# Fitting a minibinder to cobalt-precorrin 5A hydrolase

This site on cobalt-precorrin 5A hydrolase poses a problem of mixed chemistry. Its strands carry greasy methionine, isoleucine and leucine side chains, with charged residues nearby. A binder must shield the nonpolar surface from water while leaving polar groups either wet or paired with a partner.

Target sequence: MARVRCITEMGMGVDVHGKDATKAAKRAVSDAIRHSSLGFFRMLGKTAKDMFVDVTIAVPDPSLVDTAAVAKELPYGTITVTAVKGGLEIPAETGGDSVVIANAAVIVSLDDGR

Starting minibinder, 76 residues: GTRIKDLGPRARRPSDDVPELLAAMNELAVIFVRLAEEDKDAEVVREKYHAIAKKKFGEIDPSVEVDVDVDIEPVN

The two are predicted to dock like this:
């Protein structure tokens, strides 16, 4: 079985208190899919059962990401979420708390109709 | 429809491109932080950020259509 990449979306999510990598990751995914909202929703809607959605999350500590929770941001398709090292952790400019920035690559693929 | 054989050379398969795309996003995160720390007009920061993001993705993988529009909510 071969997959054909149809859509690649990139997103960035921020958690302003620096401690919830899962929340930052969920926001990154939501950001990525927002820009394809009309076409992406049609592909993810009622006819999107045959789509493969591969999500790669980059955060400073990937072990802190609940990948199952992140997968819930994607309502349809065969969803795979993988967390890897990346993103950014920085002090917040105004609170003294750390800020966690997560990056997401969301790749939607279809098989060739087989 | 889409043809499997038209994927071309495989230096650019989805899993092969992801580390480079995420590295570009990480550079953009650093740039965003720097721009926001300079206390500039929020709309100007947003416009500059989006322009840099479009250019960087075009430089990394010009053969892939990527809709890049990063929306980072500010800290209040």

All structures here are modeled, so every effect on binding is a prediction rather than a measurement.

At the start, the binder's first helix supplies much of the contact. Each candidate is compared with its parent, the best design so far.

## 1. Arg13→Leu and Phe57→Leu

Q: True or false: Arg13→Leu in the binder's first strand, with Phe57→Leu in its second helix, makes it a weaker binder.

A: False, it is predicted to bind more strongly. Arg13 has no stable contact, whereas leucine rests against target Arg5. Position 57 touches target Met10 with either side chain. Removing a positive charge near a target arginine may help, but the binder also shifts, and neither mutation is tested alone. This candidate becomes the parent.

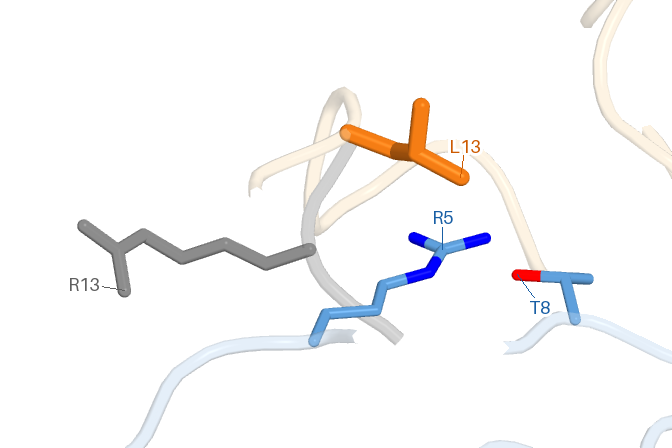
Arg13→Leu near target Arg5 and Thr8, with the old binder overlaid on the new pose, the old side chain gray, the new one orange and target residues blue. Dashes in these pictures mark polar contacts in a single prediction; the description keeps to bonds found in a majority of the models.

## 2. Pro9→Ile and Asn26→Asp

Q: If you try Pro9→Ile in the first strand and Asn26→Asp in the first helix, what outcome do you anticipate?

A: A large predicted improvement. Pro9 makes no lasting contact, but Ile9 packs against target Met12 and forms a backbone-to-backbone hydrogen bond with it. Proline lacks a backbone NH, so replacing it plausibly helps the two strands pair. Asp26 keeps asparagine's hydrogen bond to the backbone of target Gly87 and adds one to target Asn103. The binder repositions, and either mutation could drive the gain. Both are carried forward.

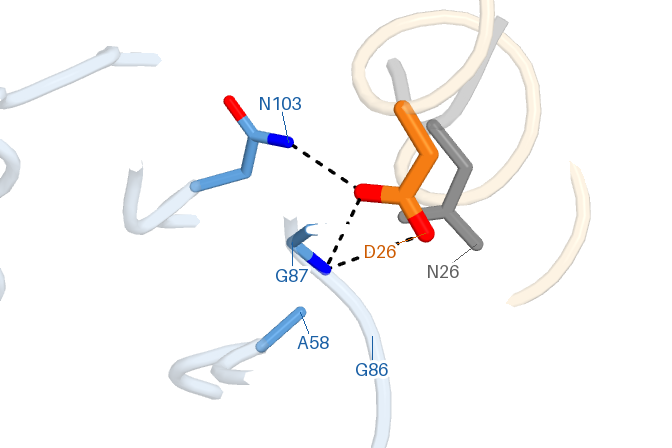
Asn26→Asp with target Ala58, Gly86, Gly87 and Asn103.

## 3. Arg12→Gln

Q: Does Arg12→Gln in the first strand weaken or strengthen binding?

A: It greatly weakens predicted binding. Arg12 lies against target Ile7 and Glu9, forming a salt bridge with Glu9 and a hydrogen bond to the backbone of target His35. Gln12 instead makes a backbone hydrogen bond with target Arg5, as the binder moves and its Ile9 loses target Met12. The long, positive arginine probably helps hold the strand in place. The parent stays.

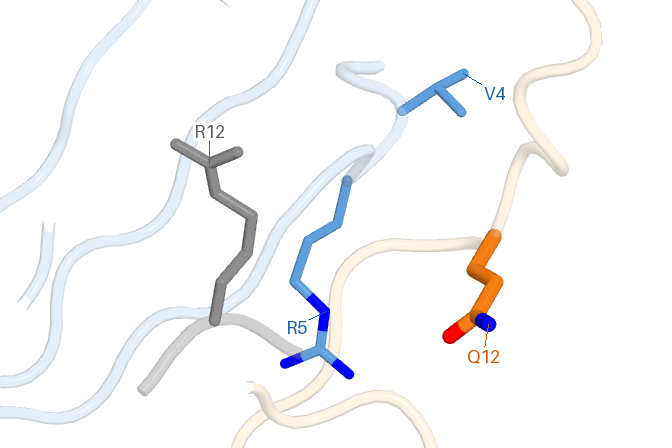
Arg12→Gln near target Val4 and Arg5, with the old binder overlaid on the new pose.

## 4. Arg12→His and Val18→Tyr

Q: True or false: Arg12→His, with Val18→Tyr in the first helix, weakens binding.

A: True, modeled binding is weaker. His12 still touches target Ile7 and Glu9, but a hydrogen bond replaces the salt bridge. Val18 nestles among target Thr56, Ala105 and Ile107, while tyrosine reaches only Ile107. Lost charge and excess bulk are both plausible causes, and neither mutation is kept.

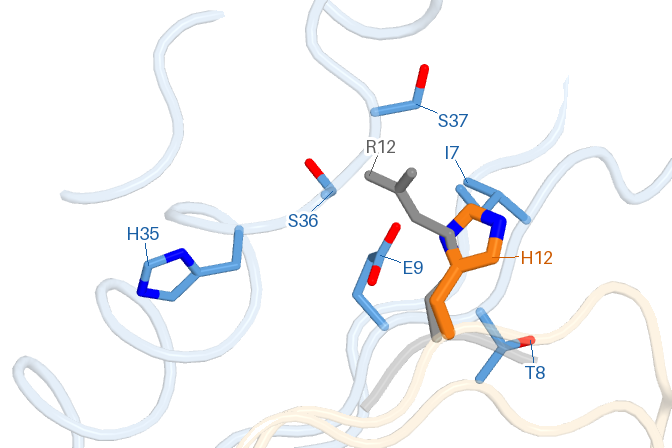
Arg12→His with target residues including Ile7, Glu9 and His35.

## 5. Thr2→Ile

Q: What would you expect from Thr2→Ile, early in the first strand?

A: An improvement in computed binding. Neither side chain has a persistent target contact, so direct interactions do not explain it. Farther along, binder Leu7 gains target Val14 and Ile101, while binder Ala11 stops packing against target Met10. The effect may be indirect, through how the strand settles. This candidate is the new parent.

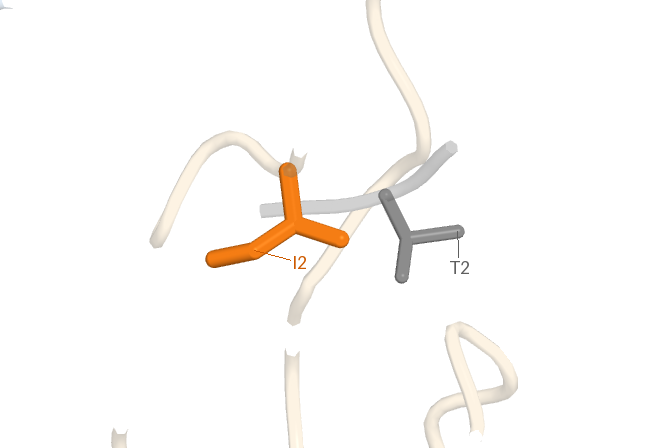
Thr2→Ile, with no target residue near enough to draw.

## 6. Asp6→His

Q: Does Asp6→His in the first strand weaken or strengthen binding?

A: It weakens binding in the model. Asp6 forms a salt bridge with target Arg27, whereas the mostly neutral histidine only grazes target Asp31. Binder Leu7 also loses target Ile101. A negative charge appears useful here, and the parent keeps its aspartate.

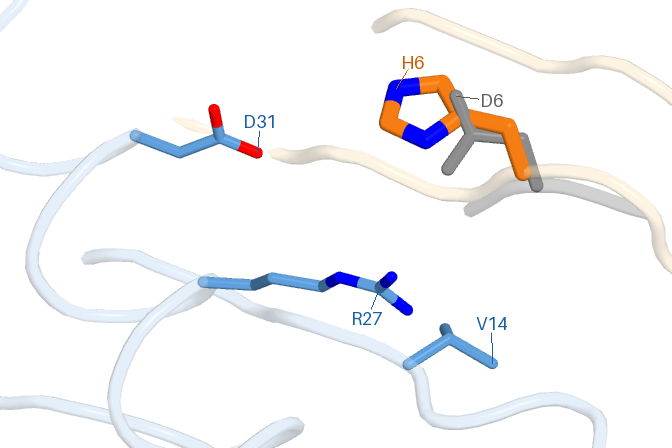
Asp6→His with target Val14, Arg27 and Asp31.

## 7. Leu13→Arg and Tyr49→Gln

Q: True or false: Leu13→Arg, with Tyr49→Gln in the second helix, makes a weaker binder.

A: True, it is predicted to be much weaker. In the parent, Leu13 packs against target Thr8 and pairs with its backbone; arginine holds neither contact. Gln49 gives up tyrosine's faint touch on target Met12. The binder shifts, and its Asp6 loses the salt bridge to target Arg27. Position 13 seems the likelier cause, consistent with candidate 1, though it is not isolated. Both mutations are dropped.

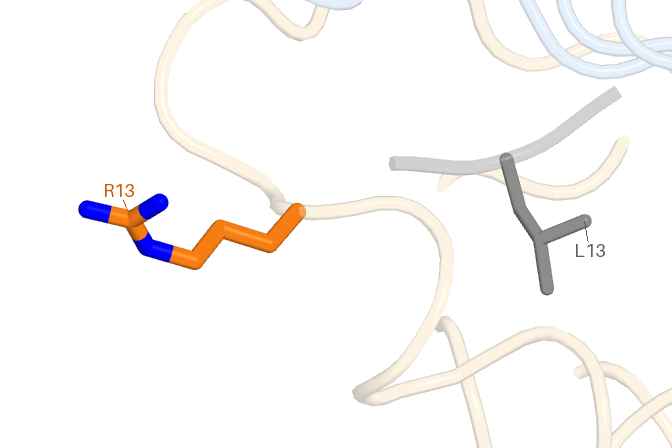
Leu13→Arg, with the old binder overlaid on the new pose and no target residue near enough to draw.

## 8. Pro14→Leu and Val30→Lys

Q: If you combine Pro14→Leu in the loop after the first strand with Val30→Lys in the first helix, what do you anticipate?

A: Essentially no predicted change. Position 14 hydrogen-bonds to target Arg5 through its backbone, which leucine does as well as proline. Lys30 rests on target Leu88, as valine does. With both contacts preserved, only the packing and proximity of other residues vary. The parent is retained.

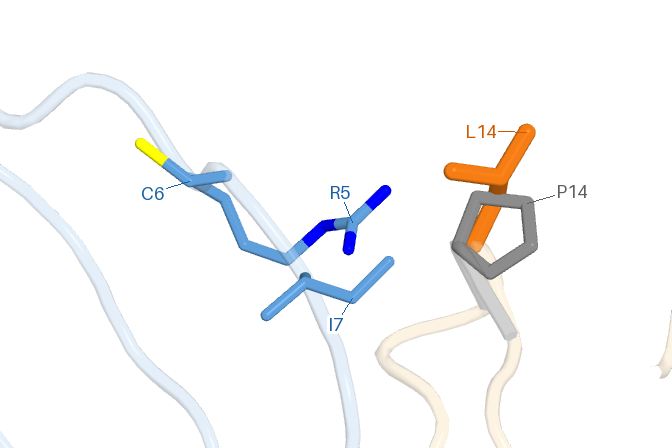
Pro14→Leu with target Arg5, Cys6 and Ile7.

## 9. Val30→Lys

Q: Does Val30→Lys alone weaken or strengthen binding?

A: Neither; predicted binding is steady. Contact with target Leu88 again survives. Lysine has a hydrocarbon stem that can probably stand in for valine while its charged tip stays in water. Read alongside candidate 8, this suggests that Pro14→Leu is roughly neutral too. The parent keeps Val30.

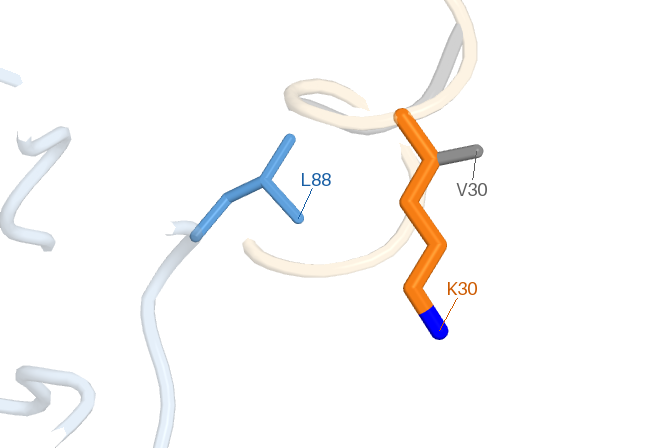
Val30→Lys with target Leu88.

## 10. Leu21→Phe and Leu22→Ala

Q: True or false: Leu21→Phe and Leu22→Ala, neighbors in the first helix, weaken binding.

A: True, and the computed loss is large. Leu22 fits against target Thr56, Ala58, Asn103, Ala104 and Ala105, while the short alanine merely brushes target Met10. Phe21, despite its size, has less contact with that methionine than Leu21 does. Lost nonpolar packing is the likely cause, with each mutation's share unknown. The parent stands.

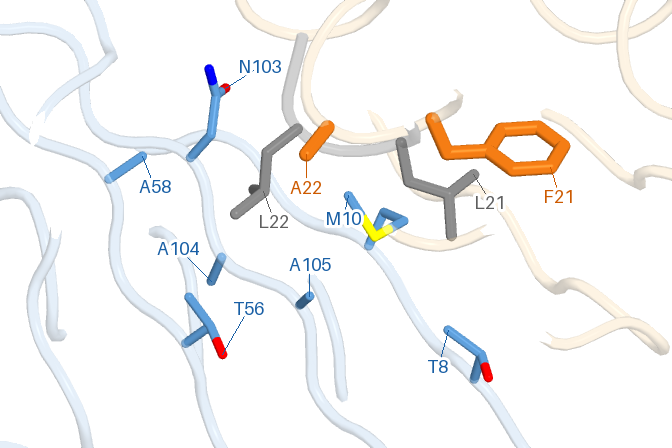
Leu21→Phe and Leu22→Ala with target residues including Met10, Thr56, Ala58 and Ala105.

## 11. Arg12→Gln and Val18→Asn

Q: What outcome would you anticipate from Arg12→Gln together with Val18→Asn?

A: A steep predicted decline. Gln12 only skims target Arg5 and Ile7, replacing arginine's packing against target Ile7 and Glu9. The polar Asn18 keeps target Ile107 but loses Thr56 and Ala105, and the binder moves. Arg12→Gln alone is already very costly in an earlier parent, so the effect of asparagine is uncertain. Neither is carried forward.

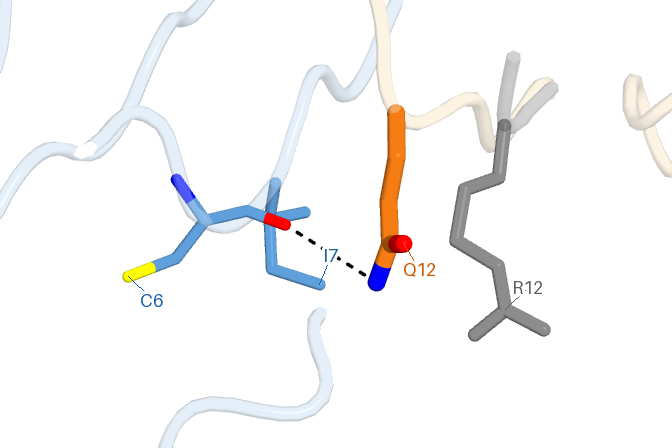
Arg12→Gln near target Cys6 and Ile7, with the old binder overlaid on the new pose.

## 12. Leu13→Phe and Tyr49→Met

Q: Do Leu13→Phe and Tyr49→Met weaken or strengthen binding?

A: They weaken modeled binding. Phe13 keeps the backbone hydrogen bond with target Thr8, but its packing moves from that residue to target Met10. Met49 lacks tyrosine's light contact with target Met12. Elsewhere, binder Asp6 loses its salt bridge, and binder Leu7 loses target Val14 and Ile101. The larger ring may disturb the strand, or Tyr49 may matter more than its contact suggests. The parent is unchanged.

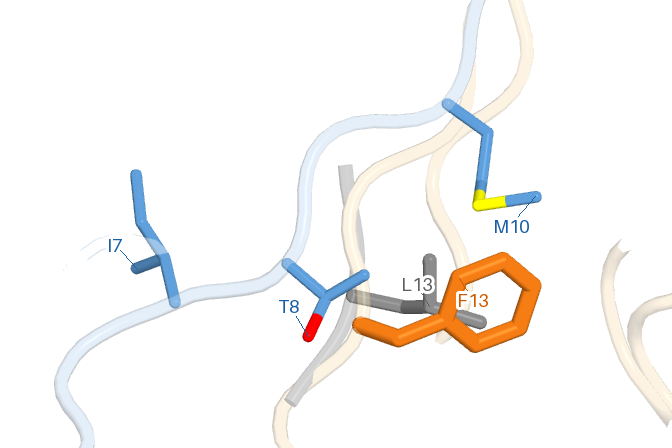
Leu13→Phe with target Ile7, Thr8 and Met10.

## 13. Leu7→Lys and Glu37→Lys

Q: True or false: Leu7→Lys in the first strand, with Glu37→Lys in the first helix, makes a weaker binder.

A: True, predicted binding falls sharply. Leu7 covers target Met12, Val14 and Ile101, and lysine keeps none of these contacts. Lys37 removes a like-charge pairing with target Glu93 but finds no stable partner. Uncovering the greasy patch probably outweighs any electrostatic relief. Both mutations are set aside.

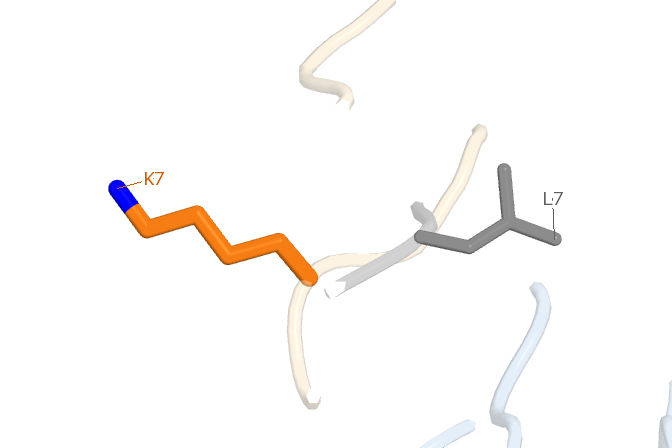
Leu7→Lys, with the old binder overlaid on the new pose and no target residue near enough to draw.

## 14. Arg10→Lys and Asp69→Pro

Q: If you try Arg10→Lys in the first strand and Asp69→Pro in the second, what do you expect?

A: A large decline in computed binding. Arg10 lies against target Asp31 and Arg34, while lysine retains only Arg34. Asp69, although close to the like-charged target Asp31, forms salt bridges with target Arg27 and Arg34. Proline loses both bridges and may also distort its strand. That makes it the stronger suspect, but the lysine could contribute. The parent stays.

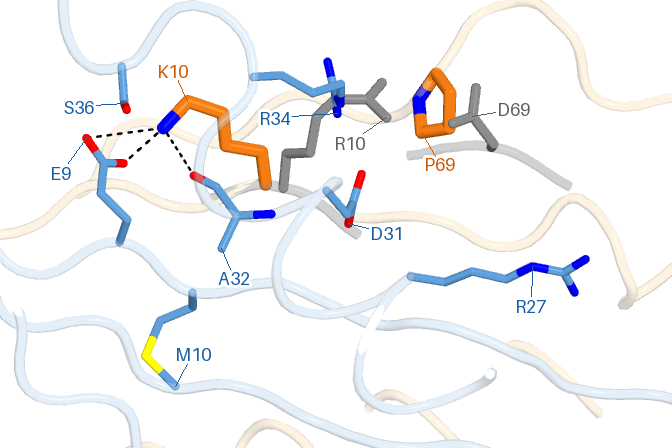
Arg10→Lys and Asp69→Pro with target residues including Arg27, Asp31 and Arg34.

## 15. Leu22→Phe

Q: Does Leu22→Phe in the first helix weaken or strengthen binding?

A: It is predicted to weaken binding greatly. Phenylalanine keeps all of leucine's partners and adds target Met10. However, binder Val18 loses target Thr56 and Ala105, and binder Leu7 loses target Ile101. The ring may be too bulky to let other side chains settle, so a local gain in contact can mislead. The parent keeps Leu22.

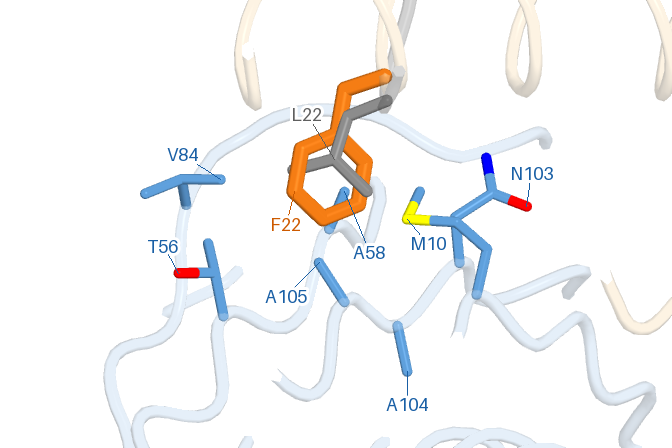
Leu22→Phe with target residues including Met10, Thr56, Ala58 and Asn103.

## 16. Arg12→Ser and Val75→Gln

Q: True or false: Arg12→Ser, with Val75→Gln in the second strand, weakens binding.

A: True, expected binding is weaker. Serine hydrogen-bonds to target Glu9 but lacks arginine's packing against target Ile7 and Glu9. Binder Asp6 also loses its salt bridge. Position 75 has no lasting target contact in either form, so the shortened side chain at 12 seems the likelier cause. Neither mutation is kept.

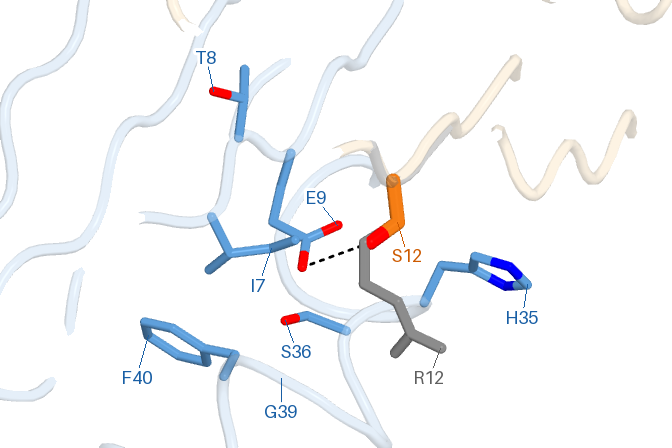
Arg12→Ser with target residues including Ile7, Glu9 and His35.

## What the predictions favor

The best design is candidate 5, which carries Thr2→Ile, Pro9→Ile, Arg13→Leu, Asn26→Asp and Phe57→Leu. It is predicted to bind far better than the starting design, and its interface is modeled with confidence.

Final sequence: GIRIKDLGIRARLPSDDVPELLAAMDELAVIFVRLAEEDKDAEVVREKYHAIAKKKLGEIDPSVEVDVDVDIEPVN

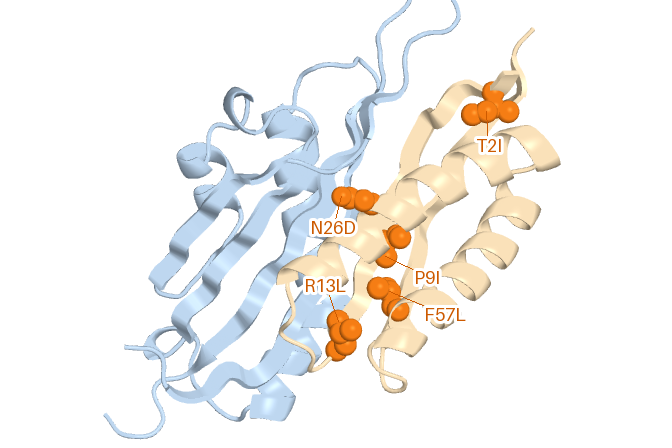
The whole final complex, with the target pale blue, the binder pale orange and side chains that differ from the start as orange spheres.

The predictions favor a binder strand whose Ile9, Ala11 and Leu13 pair with the backbones of target Met12, Met10 and Thr8. Along that strand, they favor nonpolar Leu7 over target Met12, Val14 and Ile101, and the long Arg12 against target Ile7 and Glu9. Binder Ile2 helps without a direct contact.

On the binder's first helix, the models prefer moderately sized nonpolar side chains at Val18, Leu21 and Leu22, with Asp26 hydrogen-bonding to target Gly87 and Asn103. They also favor acidic residues at binder positions 6 and 69, both facing target Arg27 and the latter also reaching target Arg34. Leucine at binder position 14 and lysine at 30 are tolerated.

The clearest changes to avoid in the binder, each tested alone, are histidine at 6, glutamine at 12 and phenylalanine at 22. With less certainty, the paired mutations argue against proline at 9 or 69, positive charge at 7 or 13, aromatic rings at 13, 18 or 21, and a side chain as small as alanine at 22.